The target is the ImmA/IrrE family metallo-endopeptidase from Timonella senegalensis.

Target sequence: MHNLLAHAASLGCRVYFFPMPDDWEGYFDSSDAIVINSRMTEPYQREVLAHELGHAWHGHDWRHPHDQERDERQADLYAARLLISPTEYALAEAICEHPAAIARELAISTDLVTIWQDWLHRQRIPA

Starting binder sequence, a nanobody (VHH), with each chain numbered sequentially as shown: EVQLVESGGGLVQTGDSLRLSCAASGSVSIRRNAAWFRQAPGKQRELVARVKLFGRTDYADFAKVRFTISRDTAKQTVYLQMSSLRPEDTAVYYCAVLQGGQRYWGQGTQVTVSS

Computed backbone of the complex, before any changes:
């Protein structure tokens, strides 16, 4: 959590934690504030915060969405690259290549591993 | 405009399996929060299952063992795999997406489980 809060500060974002309904994770206000549902587990708060930092980095405005799927995809990738170290990934992959096993080794959601793997495969293809 | 279209409902027997699909179109993403709800005659609409950011899931107690929610973001489709169906699962099943502080609903698909 400390490293993610430092990253938020580097982007000029303030992070607030308070209780929200169960179906709400958090949001970026399209300016300089991120709100995270304090009822979530801390590991999940980290993943949601990383996703919202992706919106902040890209300057997304959820109130004026022309391509919500692209905006969400960009924020997802940002989160994966922020949370996954290439070195730690390589070590986890050497133990077992299955995405769920890698996710257990890295203590993150399996979807984040899959997002990172898809990004890695695209990097291996020449332009 | 957001559109959610459910399919895969029907009449089945106790013990059968069904897979419901929800196709999302328009300016919407299912990456963040997609859910299945159901409403039996004379009852209030209730959550069945929800898939959240990065694949985290919530299930109603009655669904935890027998139902699985999933999504395919490439196809913009949310699924509900239902197994070991019982007459009490008879209901209209609705797809829902939470986006921009608004919950969007599909038209529903009828599931009827006969004894």

All structures and binding outcomes here are computed predictions, and none has been measured in an assay.

## Design 1: G101L

Relative to the starting sequence, G101L is predicted to benefit binding. Gly101, in the binder's CDR3 loop, only grazes target Trp24, whereas leucine settles against target Trp24, Tyr27 and Trp62. Covering these aromatic rings with a nonpolar side chain probably accounts for the gain, which comes even though binder Arg32 loses its hydrogen bond to target His51. This design becomes the parent sequence.

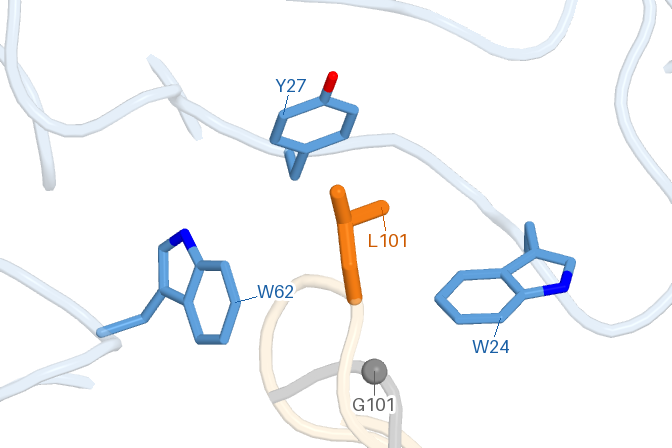
G101L beside target Trp24, Tyr27 and Trp62, with the old side chain in gray, the new one in orange and target residues in blue. Here and below, any dashes link polar atoms that lie close in one sampled model; the description keeps to bonds found in a majority of the models.

## Design 2: G26N+V28N+F54L

Grafting G26N+V28N+F54L onto the parent sequence greatly loosens its predicted grip on the target. In the parent's CDR1, Gly26 brushes target Asp67, Gln68 and Glu69, and Val28 just reaches Gln68. Phe54 in CDR2 is much more involved, lying among target Glu47, His51, Asp76, Leu112 and Ile115.

The variant cannot be placed reliably on the target, so its contacts are unknown. Loss of the aromatic ring is a plausible cause, but the asparagines could also contribute. The parent sequence is kept.

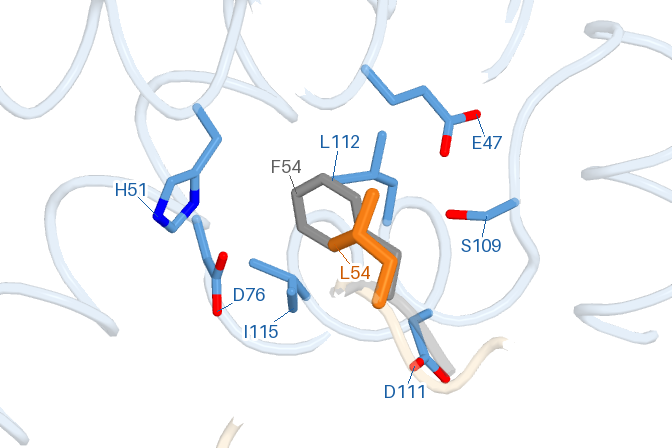
F54L with target residues including Glu47, His51, Asp76, Leu112 and Ile115.

## Design 3: N33T+G100R+R103Y

Think of N33T+G100R+R103Y as an upgrade to predicted binding over the parent sequence. In CDR1, Thr33 preserves the hydrogen bond that asparagine makes to the backbone of target Asp23. In CDR3, Gly100 only skims target Trp24 and Trp62, while the long arginine side chain lies against Trp62 and Pro65. Binder Tyr103 gives up arginine's salt bridge with target Asp23, but rests against that residue and hydrogen-bonds to it.

Binder Lys52 also gains a hydrogen bond to the backbone of target Asp22. The fuller CDR3 contact may explain the improvement, though no single substitution can be credited. All three enter the parent sequence.

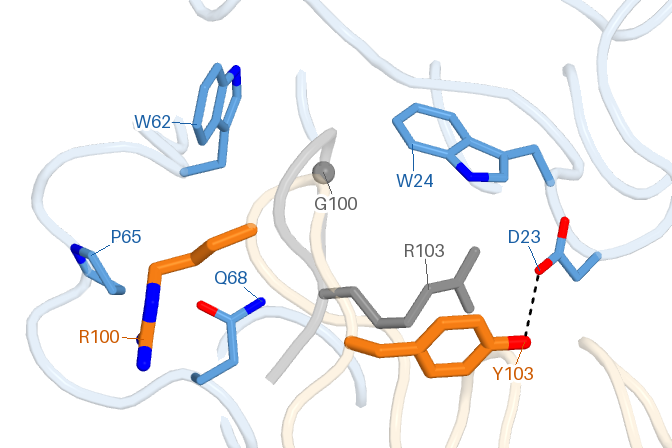
G100R and R103Y with target Asp23, Trp24, Trp62, Pro65 and Gln68.

## Design 4: R32E

Compared with the parent sequence, the binder carrying R32E shows a large loss of predicted affinity. Arg32 in CDR1 forms salt bridges with target Glu25 and Glu52, hydrogen-bonds to the backbone of target Gly26 and leans on His51 and Glu72. Glutamate forfeits those bonds and puts a negative charge near target Glu52 and Glu72. Attraction in this acidic site probably turns into repulsion, and the substitution is dropped.

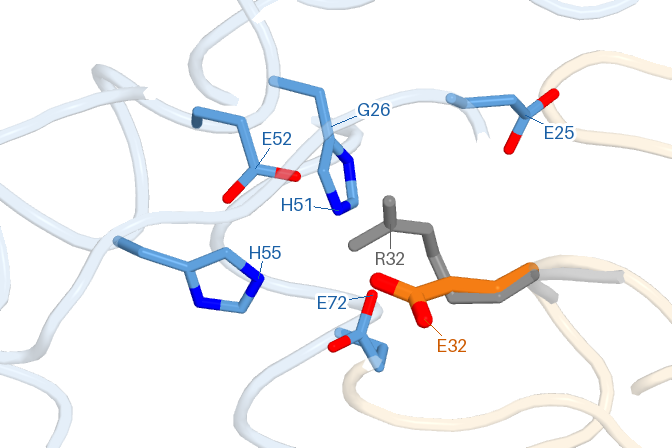
R32E among target Glu25, Gly26, His51, Glu52, His55 and Glu72.

## Design 5: R32H+D58E+L98A

According to the prediction, R32H+D58E+L98A makes the binder worse than the parent sequence at holding the target. Binder His32 still meets target His51 and Glu72, and hydrogen-bonds to the latter. Being shorter than arginine and mostly uncharged, it lacks the salt bridges to target Glu25 and Glu52.

CDR2 position 58 has no lasting target contact with either side chain, and Ala98 in CDR3 touches target Trp24 as leucine does. The lost salt bridges are thus the likeliest cause, although their effect is not isolated. The parent sequence stands.

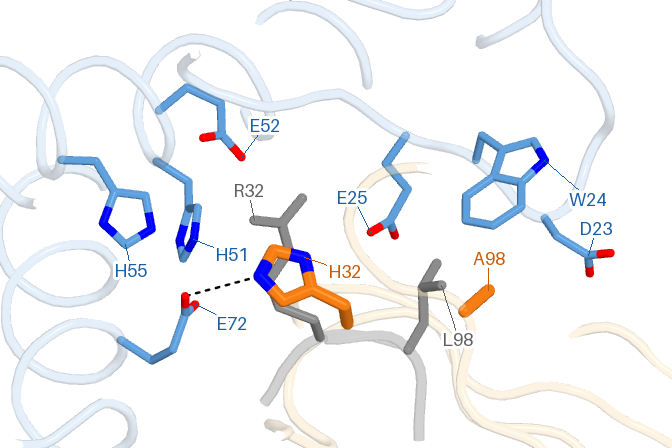
R32H and L98A with target residues including Trp24, Glu25, His51, Glu52 and Glu72.

## Design 6: R31L+R50N+K52W

With R31L+R50N+K52W, binding is expected to fall far below that of the parent sequence. The parent's Arg31 in CDR1 forms salt bridges with target Glu69 and Asp76. In CDR2, Arg50 pairs with target Asp22, while Lys52 bonds to that residue's backbone and lies against target Glu25.

No dependable binding arrangement emerges for the variant. Each substitution removes a positive charge facing an acidic surface, which may explain their combined cost. None is carried forward.

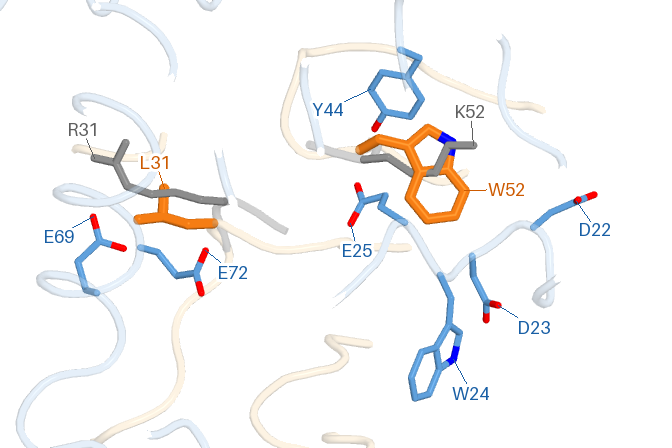
K52W and R31L laid onto the parent's pose, with target residues including Asp22, Glu25, Glu69 and Glu72.

## Design 7: R31L+L53F+F54H

Relative to the parent sequence, R31L+L53F+F54H is predicted to be highly detrimental to binding. Besides removing the charge of binder Arg31, it alters neighboring nonpolar residues in CDR2. Leu53 fits against target Val48 and His51 while its backbone bonds to target Glu25 and Tyr44, and binder Phe54 occupies a site that includes target Ala79, Leu112 and Ile115.

Extra bulk at 53 or a polar ring at 54 could disturb that fit, but the variant's placement is too uncertain to tell. The parent sequence is unchanged.

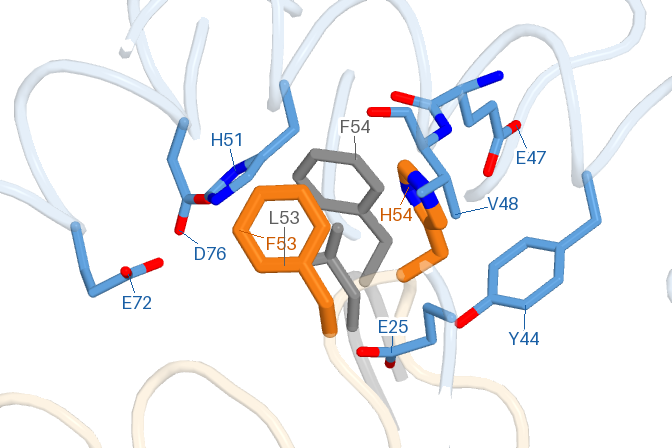
F54H and L53F laid onto the parent's pose, with target residues including Tyr44, Glu47, Val48, His51 and Asp76.

## Design 8: Y103V

Introducing Y103V into the parent sequence sharply weakens its modelled grip. Binder Tyr103 lies against target Asp23 and hydrogen-bonds to it. Valine, short and nonpolar, cannot make that bond and touches target Trp24 instead. Binder Lys52 also loses its bond to the backbone of target Asp22.

New salt bridges, from binder Arg50 to target Asp23 and binder Arg56 to target Glu47, apparently do not compensate. Tyr103 stays.

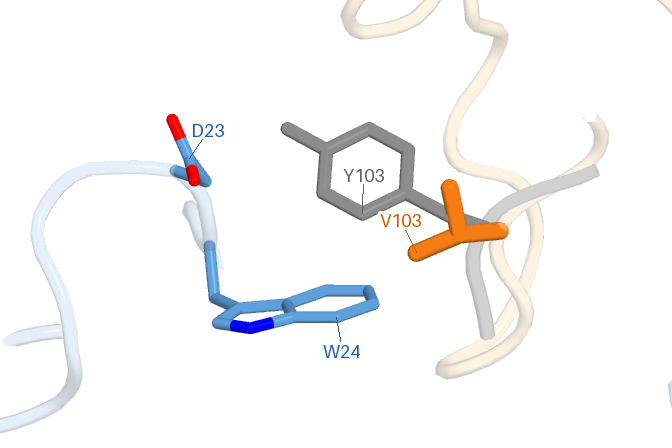
Y103V beside target Asp23 and Trp24.

## Design 9: L98G

L98G can be read as a predicted upgrade to the parent sequence's binding. Leu98 in CDR3 rests on target Trp24, which glycine hardly reaches, so the direct contact does not explain the gain.

Elsewhere, binder Thr33 now meets target Trp24, and binder Arg50 forms a salt bridge with target Asp23. Removing the side chain may give the surrounding residues room or flexibility to settle against this target loop. L98G joins the parent sequence.

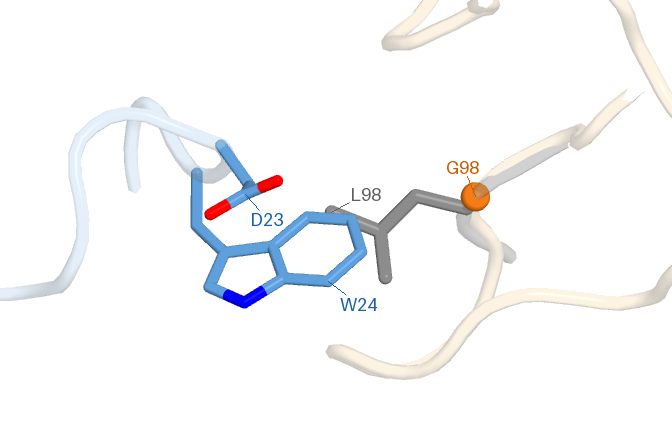
L98G beside target Asp23 and Trp24.

## Design 10: R31L+L53H+G98L

Against the parent sequence, the binder with R31L+L53H+G98L shows a steep drop in computed affinity. Binder Leu31 stays in touch with target Glu72 and Arg73 but cannot reproduce arginine's salt bridges to Glu69 and Asp76. Binder His53 hydrogen-bonds to target Glu25, His51 and Asp76 while giving up leucine's contact with Val48. The restored Leu98 sits against target Asp23 and Trp24.

The new polar contacts evidently do not rescue the combination. Lost charge pairing and the reversal of L98G may both contribute, and the parent sequence is retained.

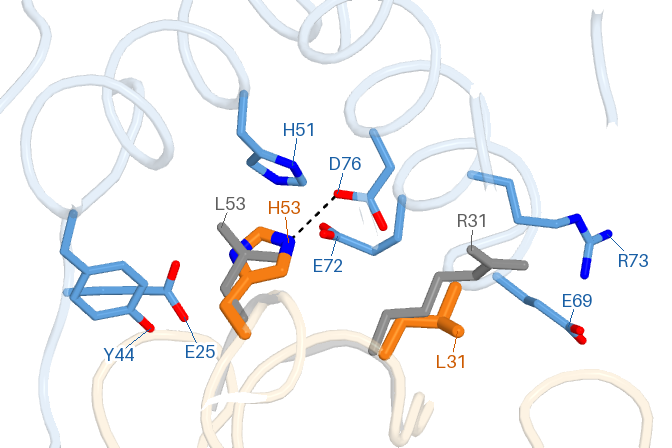
L53H and R31L with target residues including Glu25, His51, Glu69, Arg73 and Asp76.

## Design 11: S27R

The prediction has S27R leaving the binder about as good as the parent sequence at holding the target. Ser27 in CDR1 makes only glancing contact with target Pro65 and Gln68, and arginine likewise just brushes target His66 and Gln68. The added charge finds no acidic partner at this peripheral position, which probably explains why it matters so little. The parent sequence keeps serine.

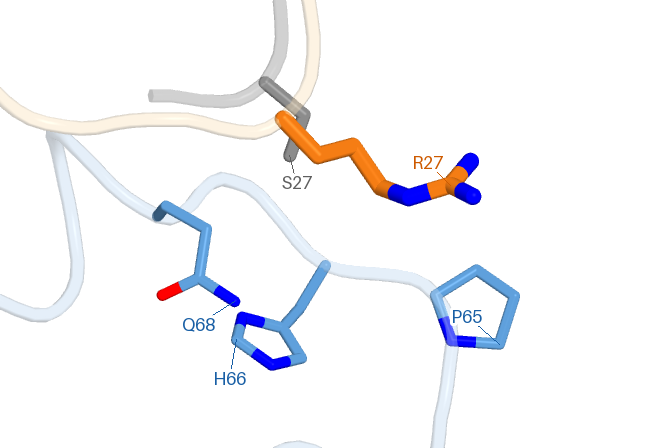
S27R near target Pro65, His66 and Gln68.

## Design 12: S29F

Once S29F is introduced, binding is expected to decrease greatly relative to the parent sequence. Both side chains at this CDR1 position contact target Gln68, Glu69 and Glu72, but only serine hydrogen-bonds to Glu69. Binder Arg31 also loses its close packing with target Glu69 and Arg73, as does binder Arg32 with target His51. The bulky ring seems to unsettle these nearby arginines, and it is not adopted.

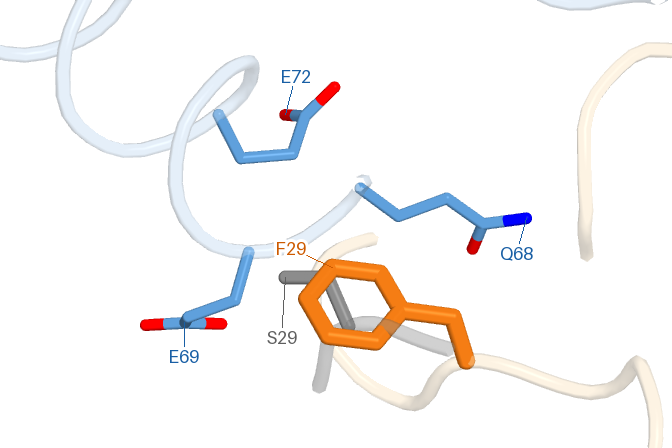
S29F beside target Gln68, Glu69 and Glu72.

## Design 13: R31Y

R31Y is likely to be very harmful to binding, judging by its prediction against the parent sequence. Binder Arg31 runs along target Glu69, Glu72 and Arg73 and forms salt bridges with Glu69 and Asp76, whereas tyrosine finds no stable contact. The rest of CDR1 appears to shift, with Ser29 losing its hydrogen bond to target Glu69 and Ser27 gaining one.

This single substitution suggests that arginine's salt bridges outweigh any repulsion from target Arg73, in line with the poor results of every design containing R31L. Arg31 stays.

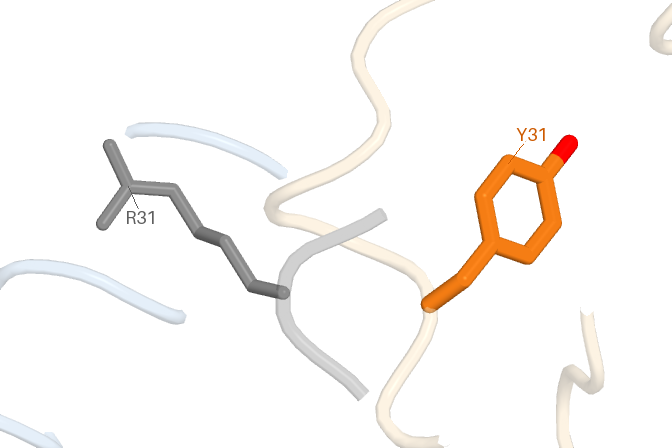
R31Y, with the parent binder laid onto the variant's pose.

## Design 14: Y103F

Placing Y103F in the parent sequence greatly loosens its computed hold on the target. Phenylalanine still lies against target Asp23, but lacks tyrosine's hydrogen bond to it and its contact with target Trp24. Binder Thr33 also parts from Trp24, and binder Lys52 from target Asp22 and Glu25.

Only a hydroxyl group has been removed. Together with Y103V, this suggests that its hydrogen bond helps seat the binder on this target loop. Tyrosine is kept.

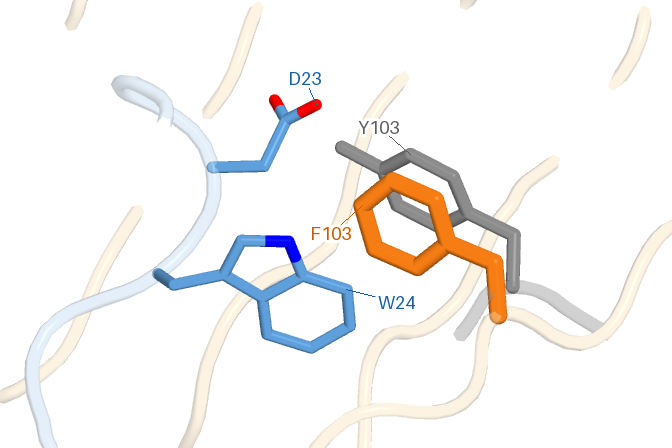
Y103F beside target Asp23 and Trp24.

## Design 15: F54M

Think of F54M as a major downgrade to predicted binding from the parent sequence. Binder Phe54 nestles among target Glu47, His51, Asp76, Ala79, Leu112 and Ile115, while the methionine variant yields no trustworthy pose for comparison. Methionine is also nonpolar, so the site probably depends on the flat, rigid shape of the phenyl ring as well. The designs containing F54L and F54H are consistent with that reading. The parent sequence remains as it is.

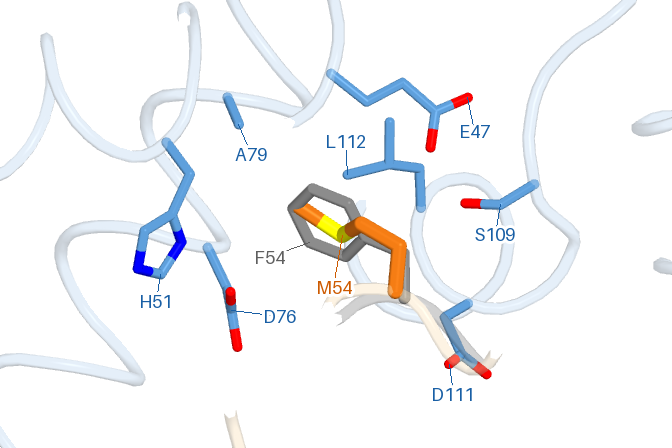
F54M with target residues including Glu47, His51, Asp76, Ala79 and Leu112.

## The resulting binder and the target's preferences

The best binder is Design 9, which carries N33T+L98G+G100R+G101L+R103Y. It is predicted to bind far better than the starting sequence, and its interface is modelled with confidence.

Final sequence: EVQLVESGGGLVQTGDSLRLSCAASGSVSIRRTAAWFRQAPGKQRELVARVKLFGRTDYADFAKVRFTISRDTAKQTVYLQMSSLRPEDTAVYYCAVGQRLQYYWGQGTQVTVSS

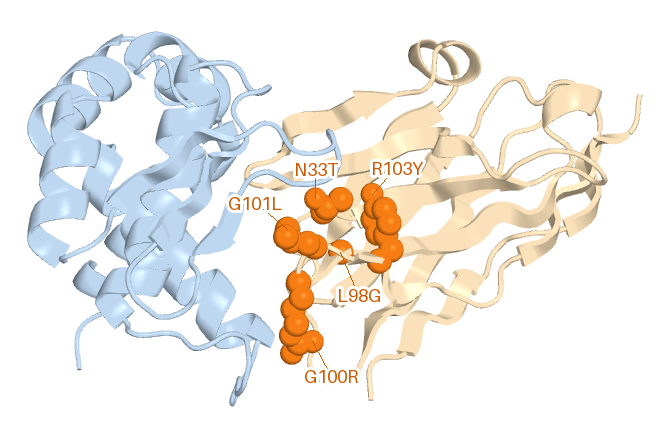
The whole final complex, with the target in pale blue, the binder in pale orange and side chains that differ from the start as orange spheres.

The predictions favor positive charge placed directly against the target's acidic residues. In CDR1, that means Arg31 for target Glu69 and Asp76, and Arg32 for target Glu25 and Glu52, supported by a small, hydrogen-bonding Ser29. In CDR2, they favor phenylalanine at 54 to fit among the target's helices. Binder Arg50, Lys52 and Leu53 also look well matched, although they are varied only in combination.

Around target Asp23 and Trp24, the preferred CDR3 has nonpolar leucine at 101, tyrosine with its hydroxyl at 103 and glycine at 98. Binder Thr33 and Arg100 fit this arrangement, but their separate contributions are unknown.

The predictions argue against removing or reversing the charges at binder positions 31 and 32, adding bulk at 29, replacing the phenyl ring at 54 or losing the hydroxyl at 103. Positive charge without a partner, as at position 27, brings no clear predicted benefit.